# Side-chain swaps in a minibinder for a Haloarcula STAS/SEC14 protein

The target is a STAS/SEC14 domain-containing protein from an unclassified Haloarcula, possibly a single domain of it.

Target sequence: MSATESVQNWDVRIEDNTVVVELPENIKFDQQTGEKINQQFFVATGQTHVESVLTLLRVEEPLSSGLFEEVKRGANKAAVDGATRWAIYFQEKIKGMAFESNIEGLETKVFENEQRARDWVY

Starting binder: MKFFKKLFERLYEYVEEELEEEYGEVPPDEPYEELEKELKKAVDSDDLEKLIEAAIKMAEGYLKEIKNGKPNSILGLIAVYFLKIFQ

Co-folded model of the target and the binder:
Amino acid sequence: MSATESVQNWDVRIEDNTVVVELPENIKFDQQTGEKINQQFFVATGQTHVESVLTLLRVEEPLSSGLFEEVKRGANKAAVDGATRWAIYFQEKIKGMAFESNIEGLETKVFENEQRARDWVY
Amino acid sequence: MKFFKKLFERLYEYVEEELEEEYGEVPPDEPYEELEKELKKAVDSDDLEKLIEAAIKMAEGYLKEIKNGKPNSILGLIAVYFLKIFQ
């Protein structure tokens, strides 16, 4: 049995005008996970009132370069759908900077404080 | 696709600001010019395996040379940061 498929511990949701993606500390931060997240992300950015994106990246695992293609695909879709800002929360700024390096077409900012990230996009 | 070059440029600015703020100075050129060239070549290759290999060599040399935890190299610290991000 593929028990791992019965537990999704990341979340994609809409809060007001913002698509929020929340990744927990122990997630495997790789291309396959990014593809699954993007399936829900693309639906969320397609809503007519969405203006921004917030990624809450609580991940403690190393970043996979394979994930970066999925981040780039997400950014392209979000920009086409009309989002203009993407706030990136990461406890360690250098990891947020690595994530941000894959995003084009939107104004981006990296935050080490979750509330400041929320204030910037809400 | 130039993921690592863009990240390298952002890290370079970040490290310069960090060192200036904390120590009031930015250290001089790298003591190991060959390792510097290897790291920059790996950054340009956009190949994670090559990047990690070059970063390990640079960080090992860097960590052996620093005293009292004070950074003596921008590229050495960047190499350590690459390892923290991807390893």
């Amino acid at each position: 049995m593929s028990a791992t498929e019965s537990v999704q511990n990341w979340d994609v949701r809409i809060e007001d005008n913002t698509v929020v993606v929340e990744l927990p500390e122990n997630i495997k931060f790789d291309q396959q996970t990014g593809e699954k997240i993007n399936q829900q992300f693309f639906v969320a950015t397609g809503q007519t009132h969405v203006e921004s994106v917030l990624t809450l990246l609580r991940v403690e695992e190393p970043l996979s370069s394979g994930l970066f293609e999925e981040v780039k695909r997400g950014a392209n879709k979000a920009a086409v759908d009309g989002a203009t800002r993407w706030a990136i929360y990461f406890q360690e700024k250098i990891k947020g900077m690595a994530f941000e390096s894959n995003i084009e077409g939107l104004e981006t900012k990296v935050f080490e404080n979750e509330q400041r990230a929320r204030d910037w996009v809400y | 696709m130039k993921f690592f070059k863009k990240l390298f440029e952002r890290l370079y600015e970040y490290v310069e600001e960090e060192l200036e703020e904390e120590y009031g100075e930015v250290p001089p050129d790298e003591p190991y010019e060959e390792l510097e060239k290897e790291l920059k070549k790996a950054v340009d290759s956009d190949d994670l395996e090559k990047l990690i290999e070059a970063a390990i060599k640079m960080a090992e040399g860097y960590l052996k040379e620093i005293k009292n935890g004070k950074p003596n190299s921008i590229l050495g610290l960047i190499a350590v940061y690459f390892l923290k991000i991807f390893q």

All structures here are computed, so every effect on binding is a prediction rather than a measurement.

## Phe3Gln/Phe86Leu

Binder Phe3 rests against target Phe68 and Asn102, and binder Phe86 against target Leu63 and Phe68. True or false: relative to the starting design, this mutant would favor binding.

Prediction: False; it would disfavor binding. Gln3 meets target Ser65 and Phe68, while Leu86 keeps only Phe68. Thinner hydrophobic packing may be responsible. The starting design remains the current lead.

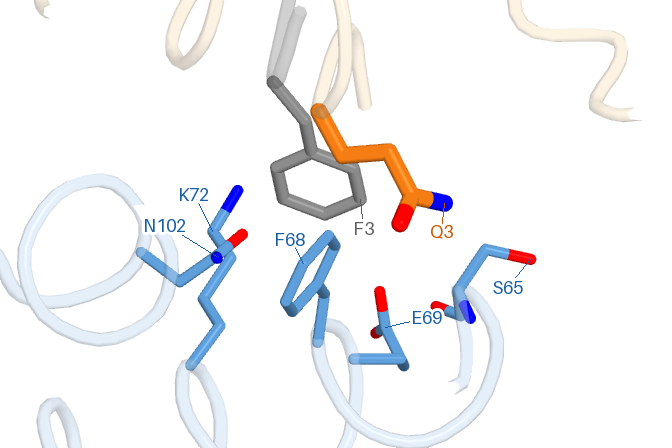
Phe3Gln near target Phe68 and Asn102, with old side chains gray, new ones orange and target residues blue. The close-ups each come from a single predicted structure, whose polar contacts are dashed; the text follows the consensus of the predictions, so the two can differ.

## Arg10Leu/Leu48Arg

Binder Arg10 forms a salt bridge with target Glu100, and binder Leu48 touches target Ser65. How does this mutant look for binding?

Prediction: Poor; binding deteriorates. Leu10 meets target Ser101 but cannot pair with Glu100, Arg48 only grazes Ser65, and binder Phe86 loses target Leu63. Any of these could contribute.

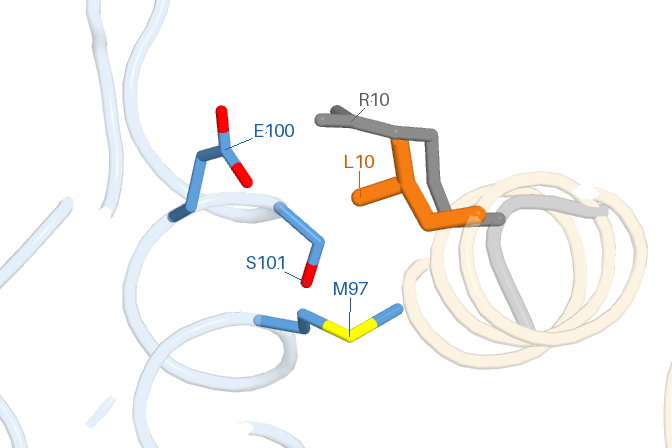
Arg10Leu near target Met97, Glu100 and Ser101.

## Phe3Leu/Lys6Leu/Tyr14Trp/Phe86Leu

Binder Phe3 and Phe86 share target Phe68. Binder Lys6 hydrogen-bonds to target Ser101's backbone, and binder Tyr14 covers target Ile94 and Met97. Is this mutant expected to enhance or reduce affinity?

Prediction: Expected to reduce it sharply. No reliable complex emerges, leaving no contacts to show which swap matters.

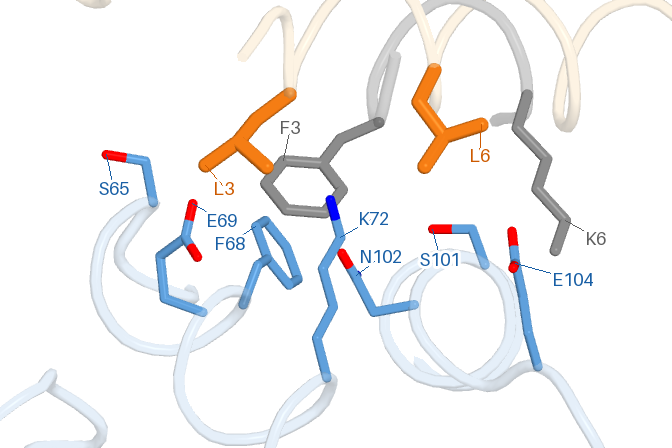
Phe3Leu/Lys6Leu near target Phe68, Ser101 and Asn102.

## Lys6Gly/Tyr14Glu/Leu48Ile/Phe86Met

Binder Lys6 touches target Ser101, Tyr14 target Ile94 and Met97, Leu48 target Ser65, and Phe86 target Leu63 and Phe68. True or false: this mutant would bind better than the current lead.

Prediction: False; it would bind far worse, and its placement is uncertain. Glycine may loosen the first helix, and glutamate brings charge to a hydrophobic patch.

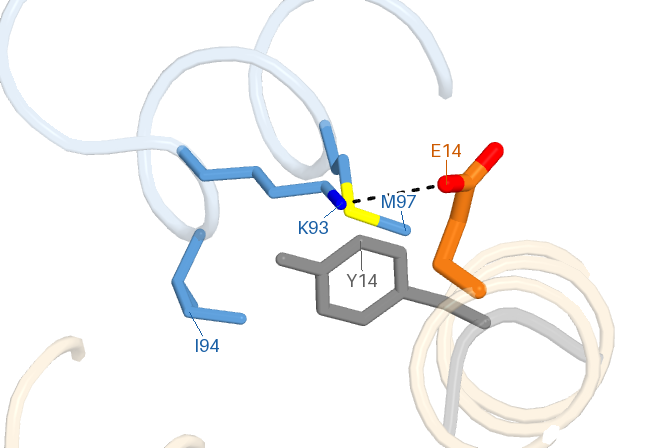
Tyr14Glu near target Lys93, Ile94 and Met97.

## Phe4Ala/Leu7Val/Ile85Gly/Phe86Tyr

Binder Phe4 brushes target Ser65, and Leu7 contacts target Met97 and Ala98. Binder Ile85, beside Phe86, nestles among target Leu63, Ile94, Lys95 and Ala98. How does binding look after these swaps?

Prediction: Very poor, with no dependable docking. Three side chains shrink, plausibly removing too much hydrophobic surface.

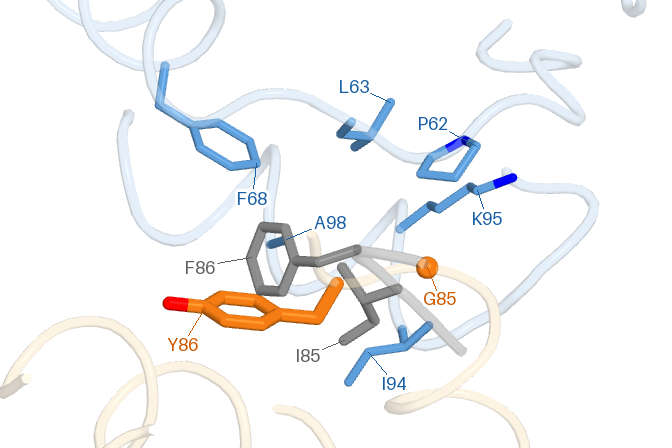
Ile85Gly/Phe86Tyr near target Leu63, Phe68 and Ile94.

## Ile85Arg/Phe86Met

Binder Ile85 and Phe86, in the fourth helix, both touch target Leu63, and Ile85 also hydrogen-bonds to it backbone to backbone. Should this mutant raise or lower affinity?

Prediction: It should lower it greatly. The model finds no convincing fit. Long, charged arginine probably suits this largely nonpolar site badly, though Met86 may share the blame.

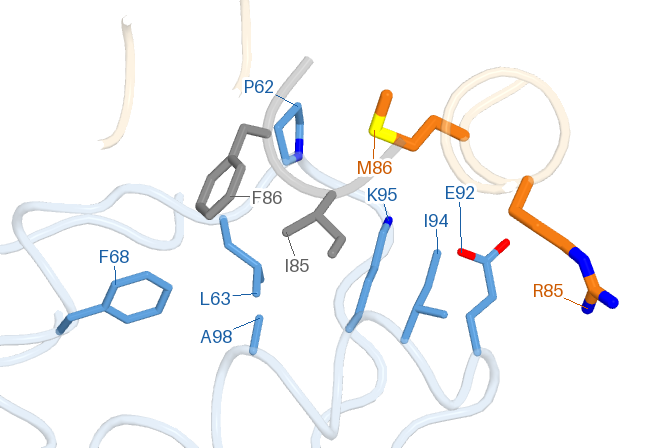
Ile85Arg/Phe86Met, overlaid on the earlier design's pose, near target Leu63, Phe68 and Ile94.

## Leu11Arg/Tyr81Trp

Binder Leu11 and Tyr81 press on target Ile94 from different helices. True or false: this mutant would improve on the current lead.

Prediction: False; binding would be much weaker, with no trustworthy arrangement. Ile94 may not tolerate a nearby charge, a bulkier ring, or both.

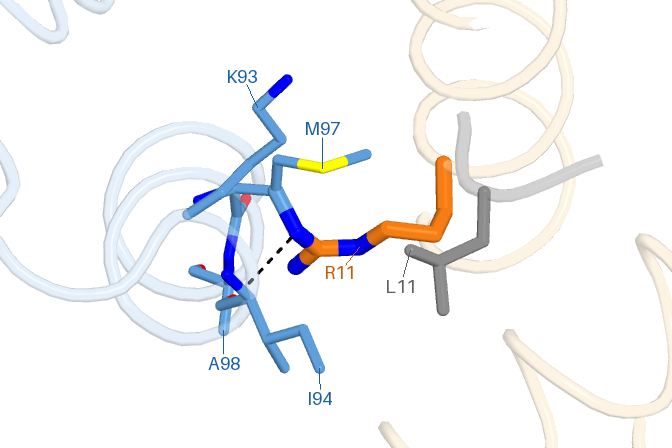
Leu11Arg near target Ile94, Met97 and Ala98.

## Phe3Trp/Phe86Tyr

The rings of binder Phe3 and Phe86 both lie against target Phe68. What is the outlook for binding with these aromatic swaps?

Prediction: Poor; binding deteriorates severely and the pose is unresolved. Aromatic character alone seems insufficient, perhaps because the larger ring or added hydroxyl fits badly.

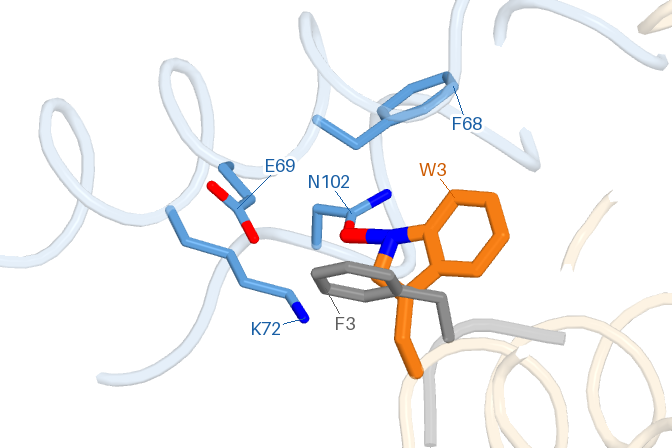
Phe3Trp near target Phe68, Glu69 and Asn102.

## Phe4Val/Lys6Arg/Tyr81Gly/Ile85Gln

Binder Phe4 skims target Ser65, Lys6 bonds to target Ser101, and Tyr81 and Ile85 both contact target Ile94. Is this mutant likely to be affinity-enhancing or affinity-reducing?

Prediction: Strongly reducing, with no credible complex. Deleting a ring and making position 85 polar may strip too much cover from Ile94.

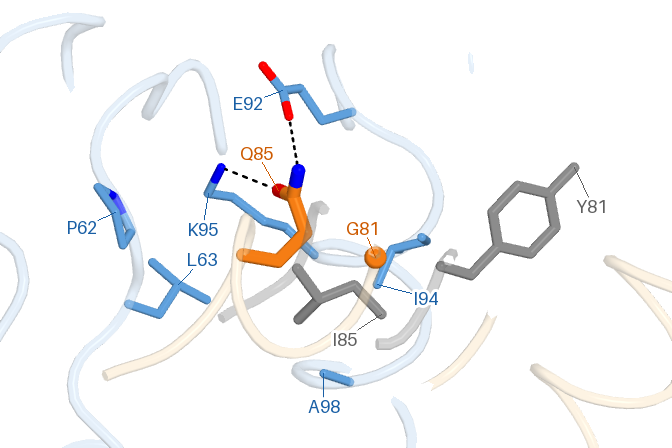
Tyr81Gly/Ile85Gln near target Leu63, Ile94 and Ala98.

## Met1Ala/Arg10His/Leu11Ile/Leu48Ala

Binder Met1 has no lasting target contact. Arg10 pairs with target Glu100, Leu11 meets target Ile94, and Leu48 target Ser65. True or false: this mutant would favor binding over the current lead.

Prediction: False; it would disfavor binding. His10 trades the salt bridge for target Met97, Ile11 keeps Ile94, and Ala48 hardly reaches Ser65. Binder Ile85 and Phe86 also lose target Lys95 and Leu63 respectively, so the cost may be distributed.

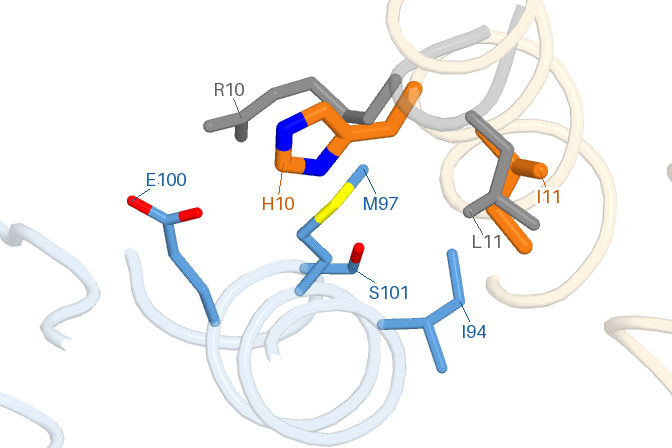
Arg10His/Leu11Ile near target Ile94, Met97 and Glu100.

## Lys6Phe/Tyr14Met/Leu48Tyr/Ile85Val

Binder Lys6 engages target Ser101, Tyr14 target Ile94 and Met97, Leu48 target Ser65, and Ile85 the site between target Leu63 and Ile94. How does this mutant look?

Prediction: Very poor; binding falls and no placement is convincing. Phenylalanine cannot offer lysine's side-chain hydrogen bond, and valine may underfill its site, but neither effect is isolated.

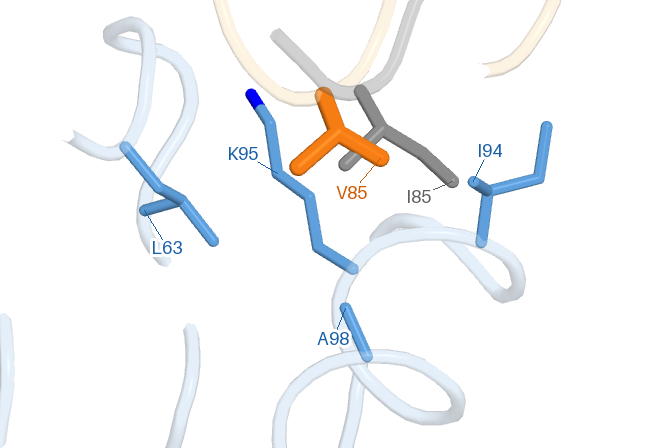
Ile85Val near target Leu63, Ile94, Lys95 and Ala98.

## Arg10Lys/Lys84Arg

Binder Arg10 pairs with target Glu100, and binder Lys84 leans on target Ile94. Is exchanging these basic residues expected to enhance or reduce affinity?

Prediction: Expected to enhance it. Lys10 keeps the salt bridge and also packs against Glu100, Arg84 retains Ile94, and binder Leu11 gains target Met97. Closer packing with the charges preserved may explain the gain. This mutant becomes the current lead.

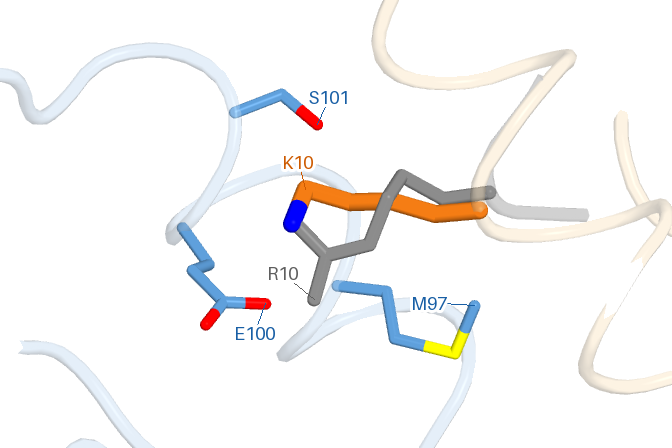
Arg10Lys near target Met97, Glu100 and Ser101.

## Phe3Asn/Lys6Ile/Leu11Ile/Leu48Arg

Binder Phe3 now touches target Phe68, Ala98, Ser101 and Asn102, while Lys6 pairs with target Glu104. Leu11 covers target Ile94 and Met97, and Leu48 grazes target Ser65. True or false: this mutant would outbind the current lead.

Prediction: False, by a wide margin. Asn3 hydrogen-bonds to target Lys72 and Asn102, but Ile6 loses the salt bridge, Ile11 loses Ile94, and Arg48 stays marginal. The new bonds apparently cannot offset the losses.

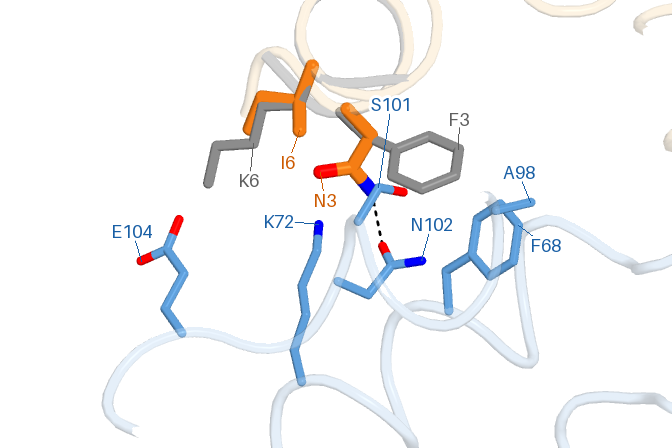
Phe3Asn/Lys6Ile near target Lys72, Asn102 and Glu104.

## Phe3Lys/Arg84Lys

Binder Phe3 sits between target Phe68 and Asn102, and binder Arg84 against target Ile94. How does this pair of swaps look for binding?

Prediction: Unremarkable, with binding about unchanged. Lys3 makes only glancing contacts, and Lys84 keeps Ile94. Binder Phe4 now packs against target Ser65 and Phe68, possibly compensating for the missing ring. The current lead stays.

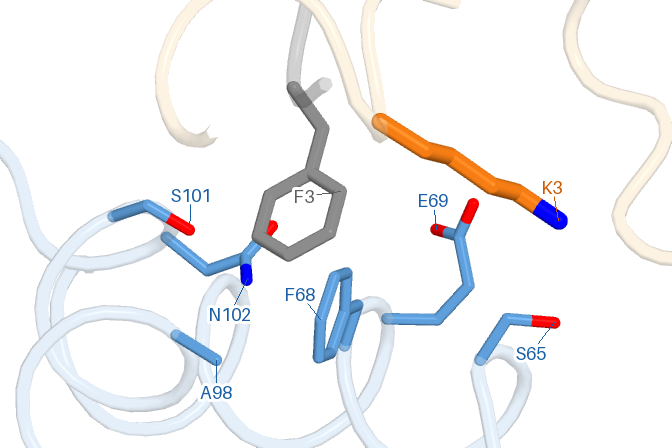
Phe3Lys near target Ser65, Phe68, Glu69 and Asn102.

## Lys10Thr/Lys41Glu/Leu48Phe

Binder Lys10 pairs with target Glu100, Lys41 has no steady target contact, and Leu48, in the third helix, scarcely reaches target Ser65. Should affinity rise or fall?

Prediction: It should rise. Thr10 gives up the salt bridge for target Met97, and Glu41 stays clear. Phe48 and binder Phe4 both pack against Ser65, while binder Phe3 gains a backbone hydrogen bond to target Asn102. These gains may outweigh the lost charge pair. All three swaps enter the current lead.

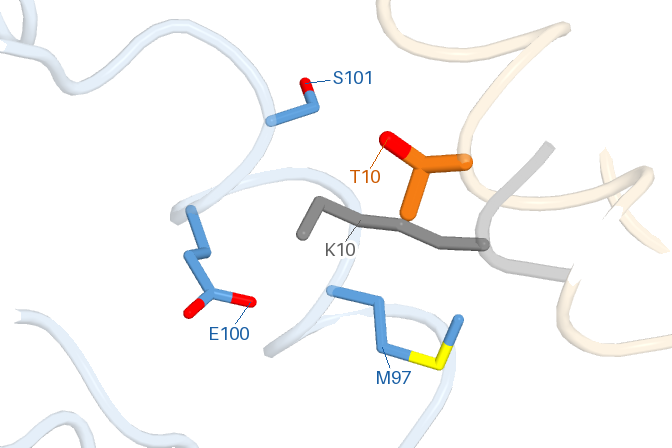
Lys10Thr near target Met97, Glu100 and Ser101.

## Thr10Val/Tyr14Met/Phe86Leu/Gln87Phe

Binder Thr10 and Tyr14 share target Met97, Phe86 spans target Leu63, Ser64, Ser65 and Phe68, and Gln87 brushes target Pro62. True or false: this mutant would bind better than the current lead.

Prediction: False; it would bind far worse, without a reliable pose. Losing two well-packed rings is a plausible cause.

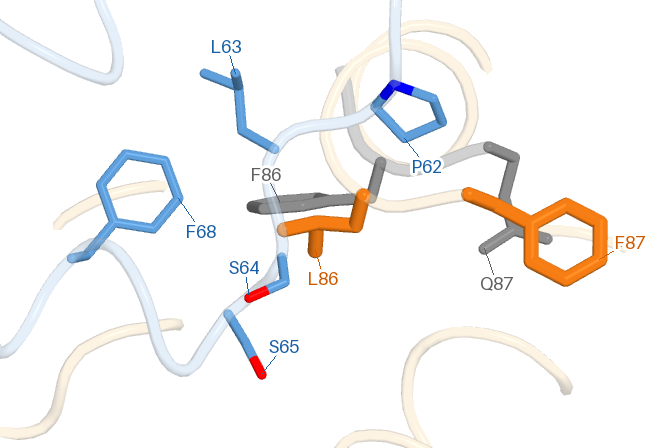
Phe86Leu/Gln87Phe near target Pro62, Leu63 and Phe68.

## Lys6His/Tyr81His/Phe86Gln

Binder Lys6 pairs with target Glu104, though close to the like-charged target Lys72. Tyr81 contacts target Ile94, and Phe86 covers target Leu63 and Phe68. How does binding look here?

Prediction: Very poor, and the docking is uncertain. Mostly neutral histidine probably weakens the charge pair, while the other swaps make hydrophobic contacts more polar.

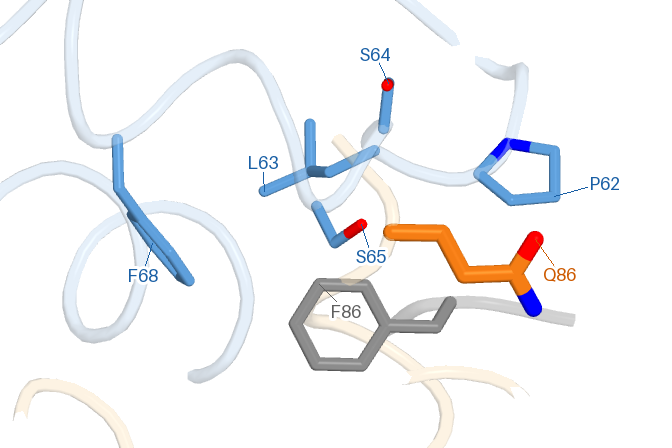
Phe86Gln, overlaid on the earlier design's pose, near target Leu63, Ser65 and Phe68.

## Phe48Tyr/Arg84Leu/Phe86Ile

Binder Phe48 and Phe86 both meet target Ser65, and binder Arg84 now forms a salt bridge with target Glu92. Is this mutant expected to enhance or reduce affinity?

Prediction: Expected to reduce it greatly, with no dependable complex. Leucine cannot pair with Glu92, and branched isoleucine may be a poor substitute for a flat ring.

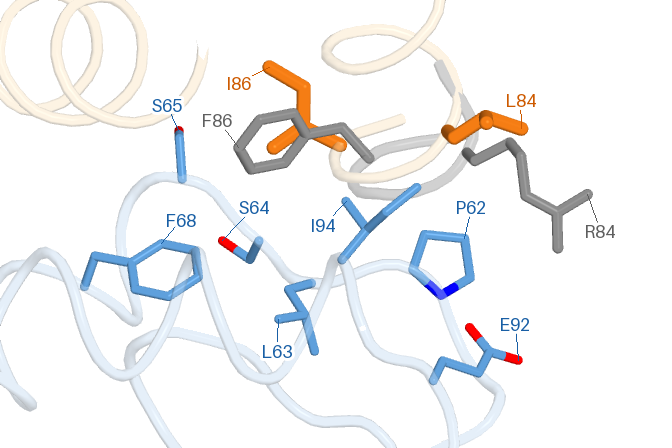
Arg84Leu/Phe86Ile near target Leu63, Phe68, Glu92 and Ile94.

## Lys2Gln/Phe3Leu/Thr10Lys/Gly61Lys

Binder Lys2 grazes target Asn102, Phe3 contacts target Phe68, Glu69 and Asn102, and Thr10 meets target Met97. Gly61 has no steady target contact. True or false: relative to the current lead, this mutant would favor binding.

Prediction: True. Lys10 regains the Glu100 salt bridge and touches target Ser101. Leu3 keeps Phe68, Glu69 and the backbone hydrogen bond to Asn102, while Gln2 and Lys61 add no contacts. The restored bridge may help, though no swap is isolated. All four are kept.

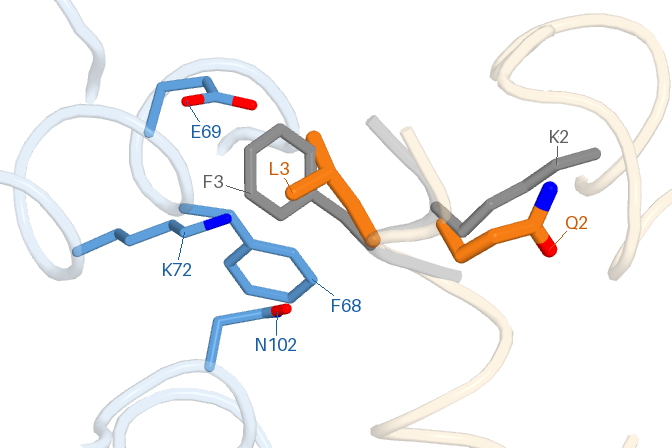
Lys2Gln/Phe3Leu near target Phe68, Glu69 and Asn102.

## The resulting design and the target's preferences

The best design overall carries Lys2Gln/Phe3Leu/Arg10Lys/Lys41Glu/Leu48Phe/Gly61Lys/Lys84Arg. It is predicted to bind far better than the start, through a confidently modeled interface.

Final binder: MQLFKKLFEKLYEYVEEELEEEYGEVPPDEPYEELEKELKEAVDSDDFEKLIEAAIKMAEKYLKEIKNGKPNSILGLIAVYFLRIFQ

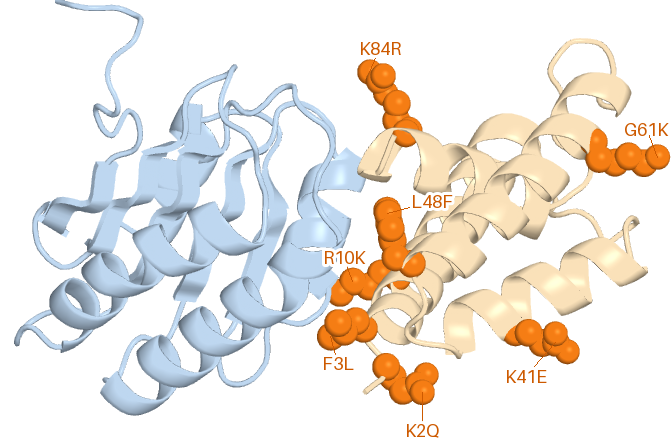
The whole complex, with the target pale blue, the binder pale orange and side chains differing from the start as orange spheres.

Since swaps always come in groups, individual preferences are inferences. The predictions favor a hydrophobic center: binder Ile85 among target Leu63, Ile94, Lys95 and Ala98, and binder Phe86 against target Leu63 and Phe68. Binder Leu7 covers target Ala98, while Leu11, Tyr14 and Tyr81 surround target Ile94. Binder Phe4 and Phe48 supply rings against target Ser65.

Around that center, they favor positive side chains: binder Lys6 for target Glu104, Lys10 for target Glu100, and Arg84 for target Glu92. Binder positions 3 and 10 have some latitude, accepting leucine or lysine at 3 and threonine at 10 in suitable company.

The predictions argue against putting charge into the center, shrinking its side chains or assuming that similar residues are interchangeable there. Every mutant that replaces binder Lys6, Leu11, Tyr14, Tyr81, Ile85 or Phe86 is predicted to bind worse.